The target is small ribosomal subunit protein bS6.

Target sequence: MRHYEVMVILDPDLEERAVSPLIETFLAVVRNGGGKVEKVDTWGRRRLSYEINKKPEGIYSVIDINATPDVVKELDRQLNLNESVLRTKVLRPETH

Starting minibinder sequence: ERIYRDLGDAKAAIIFAWQVGDRLELDVYPADEDDNSNEPVAEVDVRSLEELREVVRELRRNGIKVEVFLGKKGRLIEPLDFNQ

In silico complex, binder last:
Amino acid sequence: MRHYEVMVILDPDLEERAVSPLIETFLAVVRNGGGKVEKVDTWGRRRLSYEINKKPEGIYSVIDINATPDVVKELDRQLNLNESVLRTKVLRPETH
Amino acid sequence: ERIYRDLGDAKAAIIFAWQVGDRLELDVYPADEDDNSNEPVAEVDVRSLEELREVVRELRRNGIKVEVFLGKKGRLIEPLDFNQ
């Protein structure tokens, strides 16, 4: 088990009520793999410093988890396949 | 400090600035549109937010779009806006 922080930028065209269910699908990947979700911090809809896929905004969420590297790799894989996810970054804050 | 060399031909970068004691440890990632790499291309220490601002200013001067996030105690805290 290692501490990871996953930053996710979601498509700003998502309906407000669709955001939480989408995030929950990714949290389920963590939990089903035996990981633990420590915190979900939603920074909300923010203007991007530059466009991603021609979107001038994104919905920012930061997910703190404890999971094995294999669980995180699967989470990252599913995030990268989802068309509503504009960007992901998997971070290991403990290396700091 | 030539962080733009480590970015190669990238046109965008994301910097995660981790506060560790009285310094900032910077992890620099290429961030062109479909680039979701989780491997930093540069790991650089700076001593203050002002030094971080100079890094951002230099990258922008070289035509690189930059987004910066502050982290502390193993957690991302907020984006930093150096648009001035």
């Amino acid at each position: 088990m290692r501490h990871y922080e996953v930053m996710v930028i979601l498509d700003p065209d998502l309906e407000e009520r669709a955001v939480s269910p989408l995030i929950e699908t990714f949290l389920a990947v963590v939990r089903n793999g035996g990981g633990k979700v420590e915190k979900v911090d939603t920074w909300g809809r923010r203007r991007l410093s530059y466009e991603i896929n021609k979107k001038p905004e994104g919905i920012y969420s930061v997910i703190d988890i404890n999971a094995t590297p294999d669980v995180v790799k699967e989470l990252d894989r599913q995030l990268n396949l989802n068309e509503s996810v504009l960007r992901t970054k998997v971070l290991r804050p403990e290396t700091h | 400090e030539r962080i733009y060399r480590d970015l190669g031909d990238a046109k965008a970068a994301i910097i995660f600035a981790w506060q560790v004691g009285d310094r900032l440890e910077l992890d620099v990632y290429p961030a062109d549109e479909d680039d979701n790499s989780n491997e930093p291309v540069a790991e650089v220490d700076v001593r203050s937010l002002e030094e971080l601002r100079e890094v951002v200013r230099e990258l922008r001067r070289n035509g690189i779009k930059v987004e910066v996030f502050l982290g502390k105690k193993g957690r991302l805290i907020e984006p930093l806006d150096f648009n001035q």

All structures and outcomes described here are computed predictions, and no binding has been measured.

## Candidate 1: position 75

With Arg75→Leu in the binder's fifth strand, the candidate is expected to bind about as well as the starting design, which is retained. Arginine forms a salt bridge with target Asp64 but also lies near the like-charged target Lys39. Leucine only grazes target Glu5 and Asp64. Removing an attraction and a repulsion together may leave little net effect.

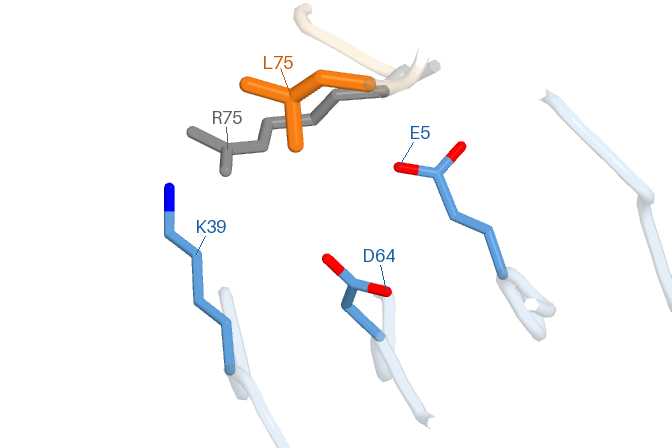
Arg75→Leu near target Glu5, Lys39 and Asp64, with the old side chain gray, the new one orange and target residues blue. Throughout, dashed lines are the polar contacts of just the one model drawn; a bond that most other predictions lack is treated as absent in the text.

## Candidate 2: position 67

Glu67→Gln, in the fourth strand, is expected to give a stronger binder and becomes the best design so far. Glutamine keeps the hydrogen bond to target Tyr60 and also rests against target Tyr50, although binder Pro79 loses contact with target Arg46. A neutral amide is probably easier to bury between aromatic rings than a carboxylate, which is costly to strip of water.

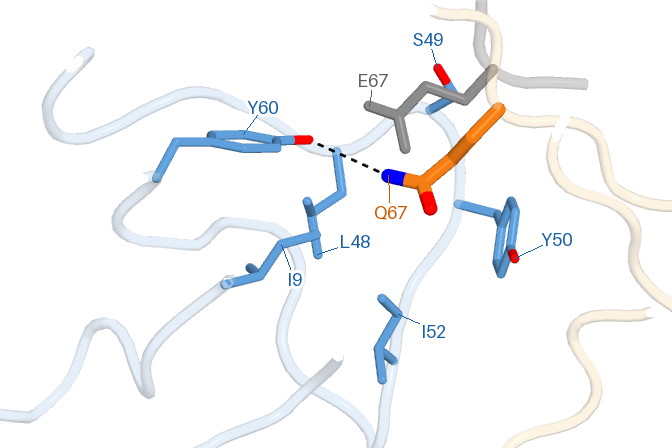
Glu67→Gln with target Leu48, Ser49, Tyr50 and Tyr60.

## Candidate 3: position 33

The loop substitution Glu33→Lys is expected to make a weaker binder than the best design so far and is dropped. Glutamate lies against target Ile52 and hydrogen-bonds to the backbone of target Asn53, whereas lysine makes no lasting contact. Other losses include the hydrogen bond from binder Asp35 to target Arg87. A positive charge may be unwelcome near that arginine.

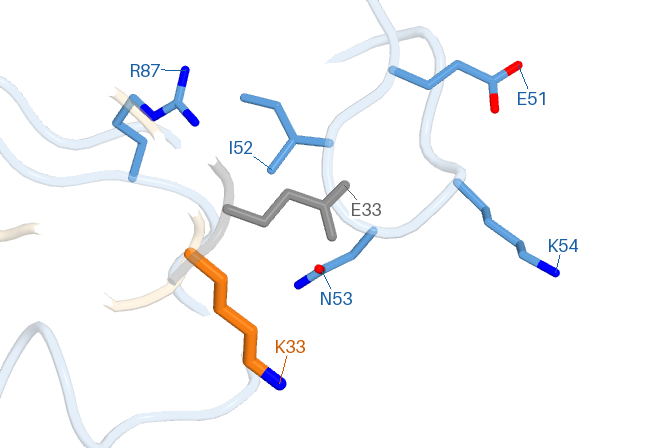
Glu33→Lys with target Ile52, Asn53, Lys54 and Arg87.

## Candidate 4: position 18

Trp18→Tyr, in the first strand, leaves predicted binding about the same and is not kept. Tryptophan touches target Leu91 and His96 and hydrogen-bonds to the histidine. Tyrosine retains only the packing against His96, which suggests that a smaller aromatic ring is sufficient here.

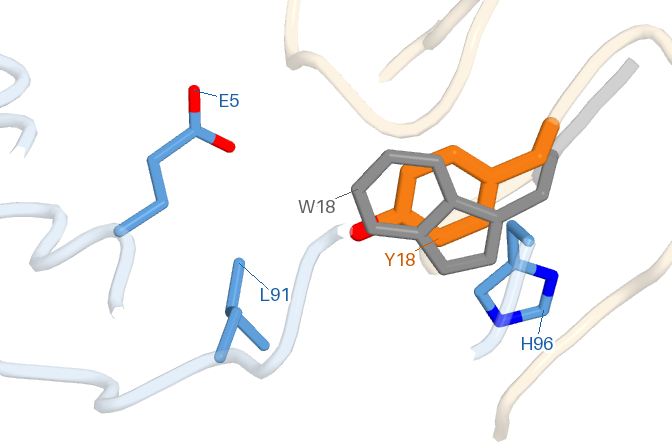
Trp18→Tyr with target Glu5, Leu91 and His96.

## Candidate 5: position 78

A candidate carrying Glu78→Met in the fifth strand is expected to be neither a stronger nor a weaker binder, so the best design so far stands. Both side chains merely brush target Trp43, leaving methionine little opportunity for hydrophobic burial. Neighboring binder Pro79 regains contact with target Arg46 without evident benefit.

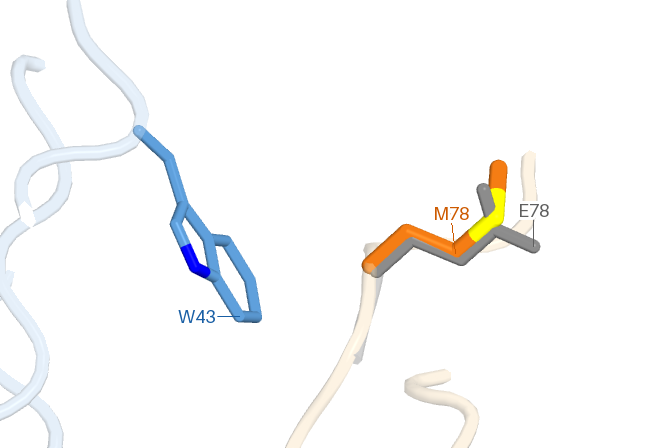
Glu78→Met beside target Trp43.

## Candidate 6: position 69

Phe69→Ile, in the fourth strand, yields what is expected to be a stronger binder, and the substitution is carried forward. Phenylalanine contacts target Met7, Trp43 and Tyr60, while isoleucine keeps only Met7. However, binder Pro79 now meets target Arg46 and Tyr60. The smaller, β-branched side chain suits a strand and may let its neighbors settle closer to this hydrophobic patch.

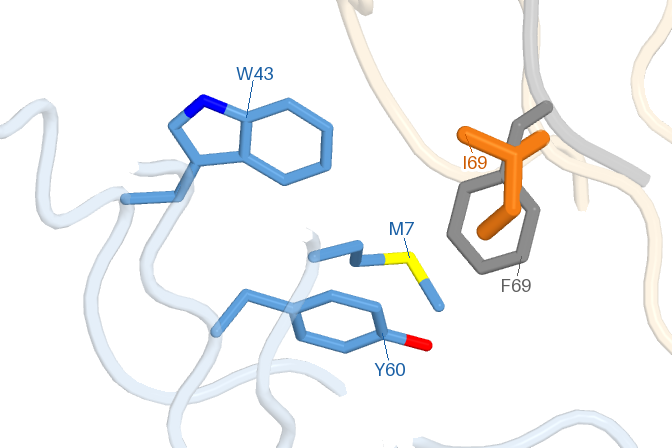
Phe69→Ile with target Met7, Trp43 and Tyr60.

## Candidate 7: positions 3 and 77

Ile3→Val in the first helix and Ile77→Val in the fifth strand are together expected to produce a stronger binder, which becomes the best design so far. Position 3 stays clear of the target, and position 77 only skims target Trp43, before and after. Binder Ile69 gains contact with target Tyr60, but the contacts do not establish why the pair helps or which substitution matters.

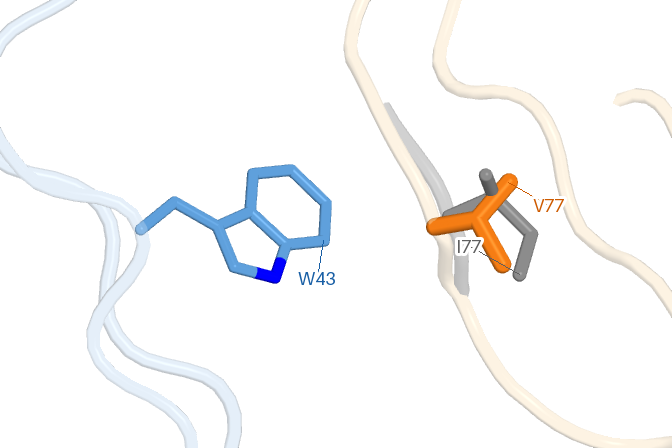
Ile77→Val beside target Trp43.

## Candidate 8: position 18

Applied to the updated design, Trp18→Tyr is expected to give a comparable binder and is not retained. The first-strand ring still lies against target His96 but gives up its hydrogen bond to it, while binder Gln67 gains one to target Arg87. The tryptophan's hydrogen bond again appears dispensable.

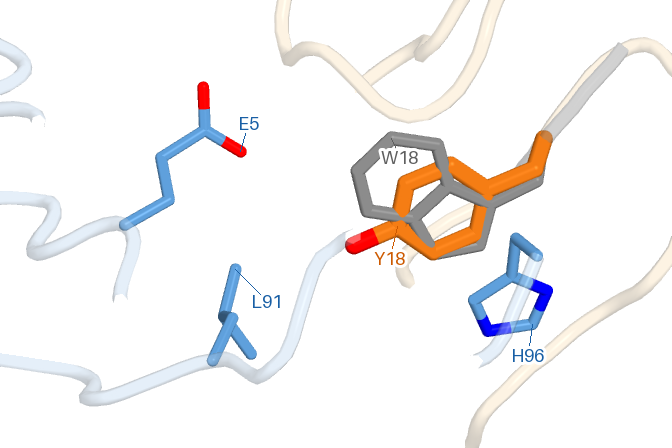
Trp18→Tyr in the updated design, with target Leu91 and His96.

## Candidate 9: positions 18, 33 and 65

The combination of Trp18→Tyr, Glu33→Lys and fourth-strand Lys65→Pro is expected to be a weaker binder and is set aside. Tyr18 stays against target His96, and Pro65, like lysine, touches target Tyr50. Lys33 loses the hydrogen bond to target Asn53, and binder Asn38 loses those to target Asp76 and Val90. Lys33 is a plausible cause, given its effect alone, though proline may contribute.

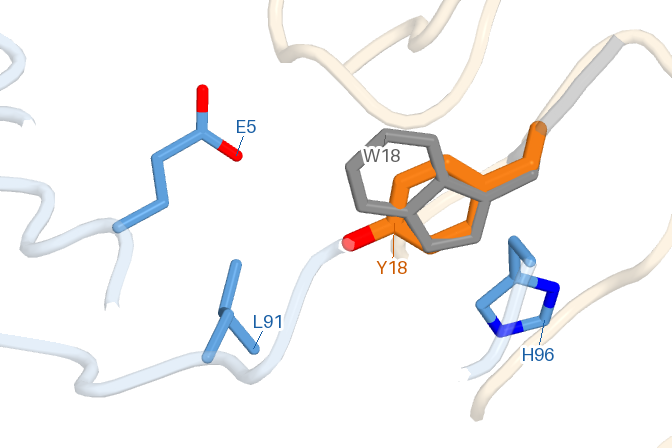
Trp18→Tyr, one of this candidate's substitutions, with target Leu91 and His96.

## Candidate 10: positions 31 and 65

Pairing the loop substitution Ala31→Asp with Lys65→Pro brings no clear change in expected binding, and neither is kept. Alanine offers target Arg87 only a backbone hydrogen bond; aspartate forms a salt bridge with it and hydrogen-bonds to target Tyr50. Pro65 preserves the contact with Tyr50. Losses elsewhere, including the salt bridge from binder Arg75 to target Asp64, may offset the gains.

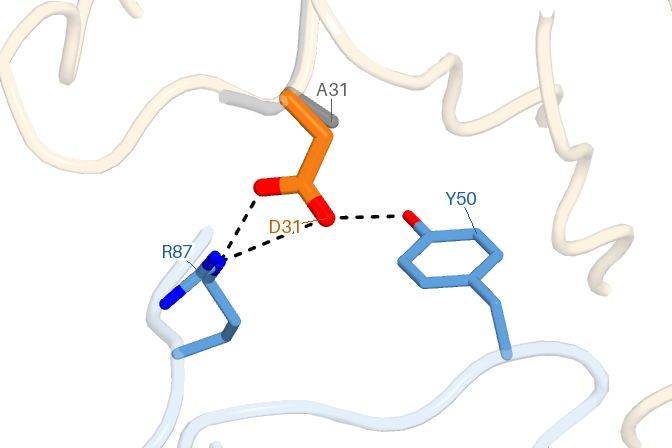
Ala31→Asp with target Tyr50 and Arg87.

## Candidate 11: positions 18, 31 and 36

With Trp18→Tyr, Ala31→Asp and the loop substitution Asn36→His, the candidate is expected to be a stronger binder, and all three are carried forward. Asp31 adds a salt bridge to target Arg87 and a hydrogen bond to target Tyr50 while keeping the backbone bond to Arg87. His36 hydrogen-bonds to target Asn80, which the asparagine was only touching, and Tyr18 remains against target His96.

The backbone of binder Ala13 also gains a hydrogen bond to target Tyr50, while binder Glu33 loses its bond to target Asn53. Since Tyr18 alone made little difference, the loop substitutions are the likelier source of the gain, but their effects cannot be separated.

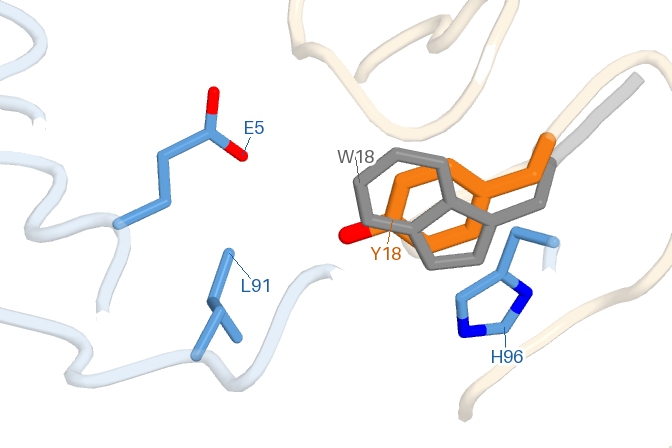
Trp18→Tyr, from this three-substitution candidate, with target Glu5, Leu91 and His96.

## Candidate 12: positions 18 and 69

Tyr18→Ser with Ile69→Phe is expected to be a much weaker binder than the best design so far and is discarded. Serine no longer reaches target His96, and binder Glu25 and Asp27 lose their hydrogen bonds to that residue, suggesting that the ring helps position it. Phe69 contacts target Met7 and Tyr60 but, unlike isoleucine here, misses Trp43. Phenylalanine was already less favorable at this position, so both substitutions may contribute.

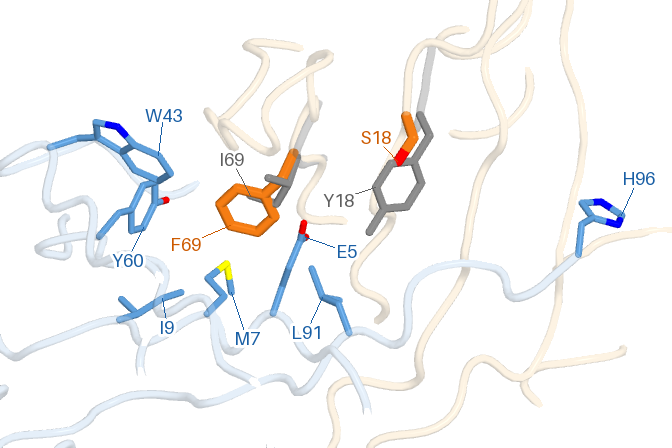
Ile69→Phe and Tyr18→Ser with target Met7, Trp43, Tyr60 and His96.

## Candidate 13: position 12

A much weaker binder is expected from Ala12→Glu in the first strand, so alanine stays. Glutamate keeps the contact with target Tyr50 and adds a salt bridge to target Arg87. However, the backbone hydrogen bonds from binder Ala13, Asp31 and Ser37 to target Tyr50, Arg87 and Lys89, respectively, disappear. The larger, charged side chain probably crowds a close-fitting site and may compete with binder Asp31 for the arginine.

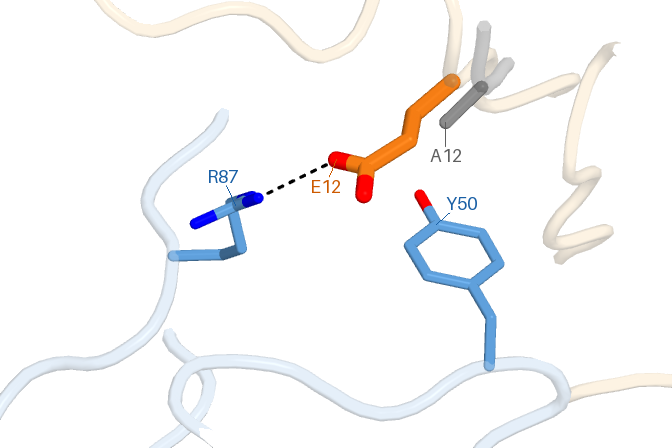
Ala12→Glu with target Tyr50 and Arg87.

## Candidate 14: positions 18 and 35

Tyr18→Gly together with Asp35→Pro in the loop is expected to make a far weaker binder, and neither is adopted. Proline only grazes target Asn80, replacing an aspartate that had no persistent contact. Glycine loses the packing against target His96, and the hydrogen bonds from binder Glu25 and Asp27 vanish, as they did with serine. This again points to the missing ring, although proline could also distort the loop.

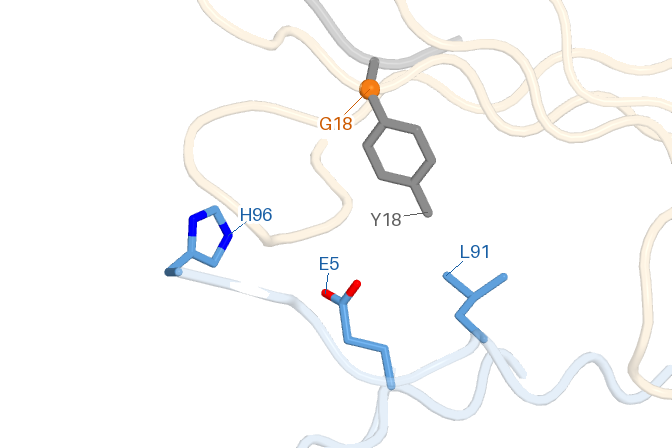
Tyr18→Gly with target Glu5, Leu91 and His96.

## Candidate 15: position 33

The Glu33→Arg candidate is expected to be a weaker binder and is not pursued. In this loop, glutamate now only brushes target Asn53 and Arg87, and arginine brushes only the latter. Binder Ala13 loses its hydrogen bond to target Tyr50. With so little direct contact at stake, repulsion from target Arg87 is a reasonable explanation that also fits the lysine result.

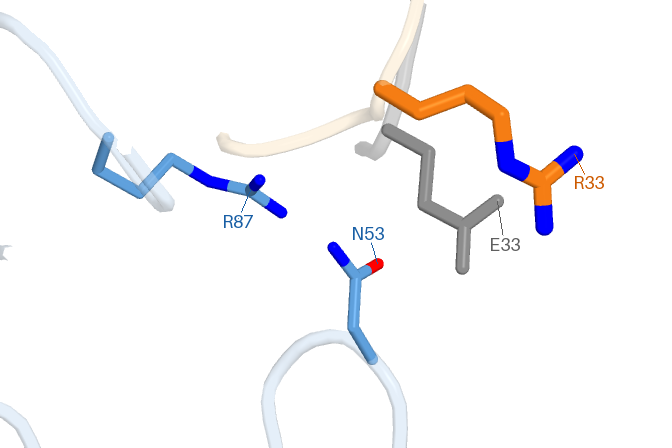
Glu33→Arg with target Asn53 and Arg87.

## Candidate 16: positions 12, 20 and 31

Combining Ala12→Gly, first-strand Val20→Ile and Asp31→Tyr is expected to give a much weaker binder, leaving the best design so far in place. Glycine loses contact with target Tyr50, and position 20 remains off the interface. Tyr31 leans against target Arg87 but lacks aspartate's salt bridge and hydrogen bonds. Binder His36 also separates from target Asn80. The losses around Tyr50 and Arg87 probably matter, though no substitution is isolated.

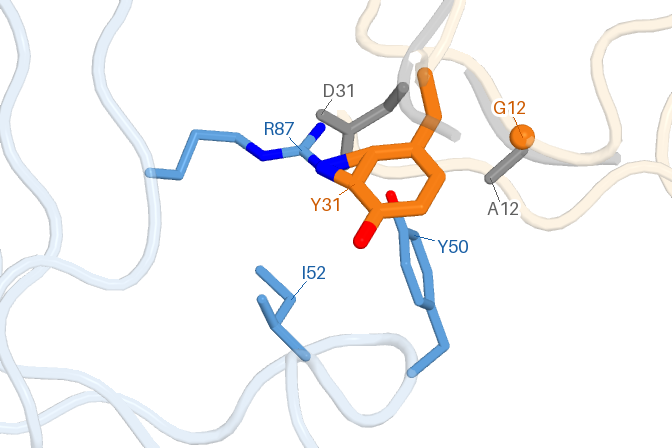
Asp31→Tyr and Ala12→Gly with target Tyr50, Ile52 and Arg87.

## Candidate 17: positions 18 and 60

With Tyr18→Phe and second-helix Arg60→Trp, the candidate is expected to be an essentially equivalent binder and is not kept. Phenylalanine preserves the packing against target His96, implying that the ring matters more than the hydroxyl. Binder Arg60 has only marginal contact with target Ser49, and tryptophan forms no lasting contact in its place.

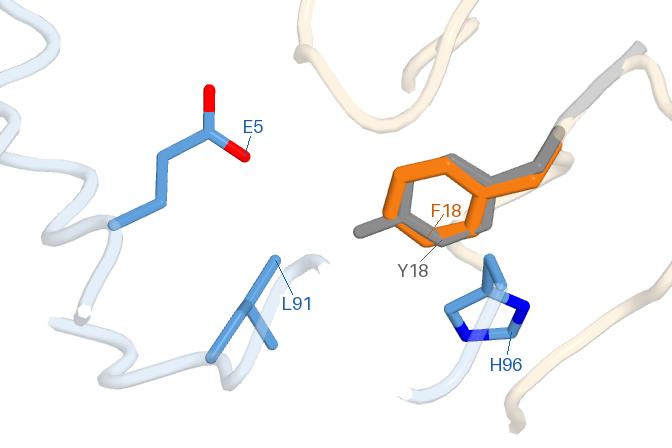
Tyr18→Phe with target Glu5, Leu91 and His96.

## Candidate 18: positions 38 and 65

Asn38→Phe in the loop, combined with Lys65→Pro, is expected to yield a weaker binder, and both are dropped. Asparagine hydrogen-bonds to target Asp76 and the backbone of target Val90. Phenylalanine spreads across target Val72, Lys73, Asp76 and Val90 but cannot supply those bonds. Pro65 still touches target Tyr50. Covering polar groups without satisfying them may be costly, although proline's share is unknown.

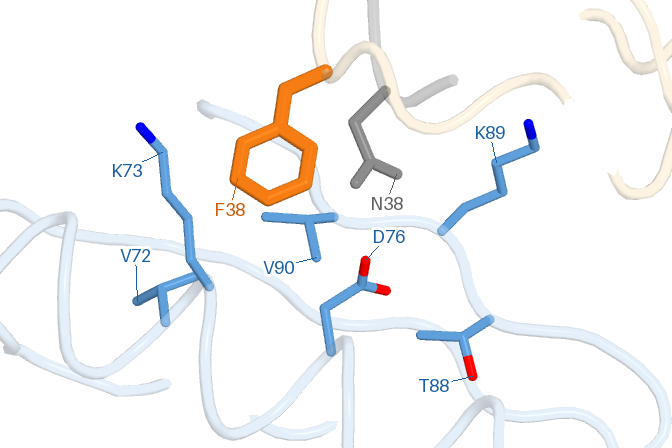
Asn38→Phe with target Val72, Lys73, Asp76 and Val90.

## Candidate 19: position 29

Tyr29→Trp, in the second strand, is expected to be a weaker binder and is not adopted. Tyrosine lies against target Lys89 and Leu91, whereas tryptophan keeps only Leu91. Binder Asp31 gains a salt bridge to target Lys89, but binder Ser37 loses its backbone bond to that lysine, and binder His36 leaves target Asn80. The bulkier ring appears to displace the adjoining loop.

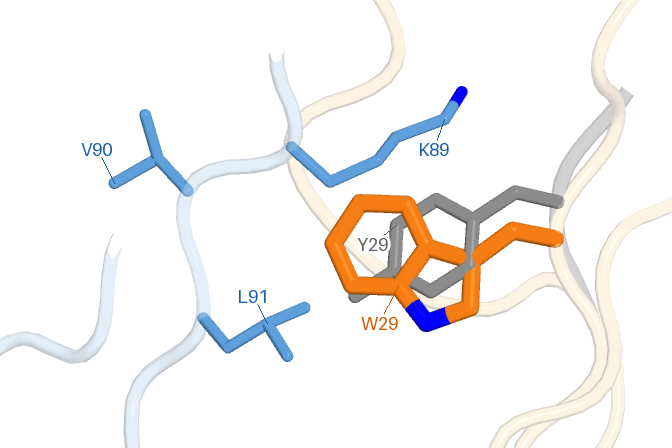
Tyr29→Trp with target Lys89, Val90 and Leu91.

## The resulting design

The best design overall is candidate 11, which carries Ile3→Val, Trp18→Tyr, Ala31→Asp, Asn36→His, Glu67→Gln, Phe69→Ile and Ile77→Val. It is expected to be a much stronger binder than the starting design, and its interface is predicted with confidence.

Final sequence: ERVYRDLGDAKAAIIFAYQVGDRLELDVYPDDEDDHSNEPVAEVDVRSLEELREVVRELRRNGIKVQVILGKKGRLVEPLDFNQ

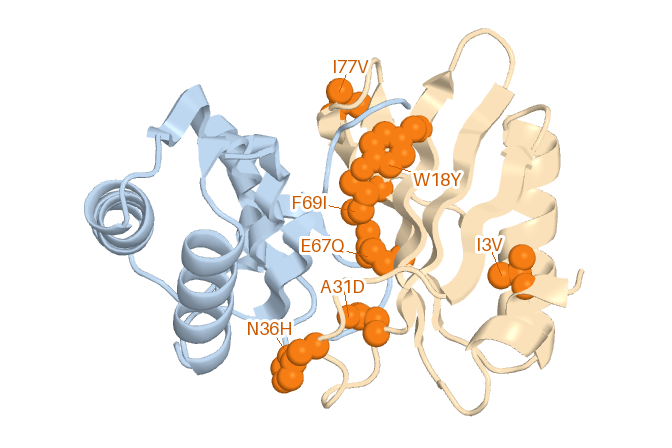
The final complex, with the target pale blue, the binder pale orange and side chains that differ from the start as orange spheres.

## What the predictions favor

The predictions favor well-fitted hydrophobic side chains over target Met7, Trp43, Tyr60 and Leu91. Binder Phe16, Tyr29, Ile69, Leu76 and Pro79 cover this surface, with isoleucine preferred to phenylalanine at 69 and tyrosine to tryptophan at 29. Target His96 appears to need an aromatic ring at binder position 18, alongside hydrogen bonds from binder Glu25 and Asp27.

Around target Tyr50 and Arg87, the favored binder has a small alanine at 12, a neutral glutamine at 67 and an aspartate at 31. Polar loop residues, binder His36 and Asn38, meet target Asn80, Asp76 and the Val90 backbone. The support for positions 31, 36 and 38 comes only from combined substitutions.

The predictions argue against a positive charge at binder position 33, glutamate at 12 and, less directly, loss of the ring at 18 or of the polar side chain at 38. An added salt bridge or a larger side chain is not expected to help when it disrupts the surrounding hydrogen bonds.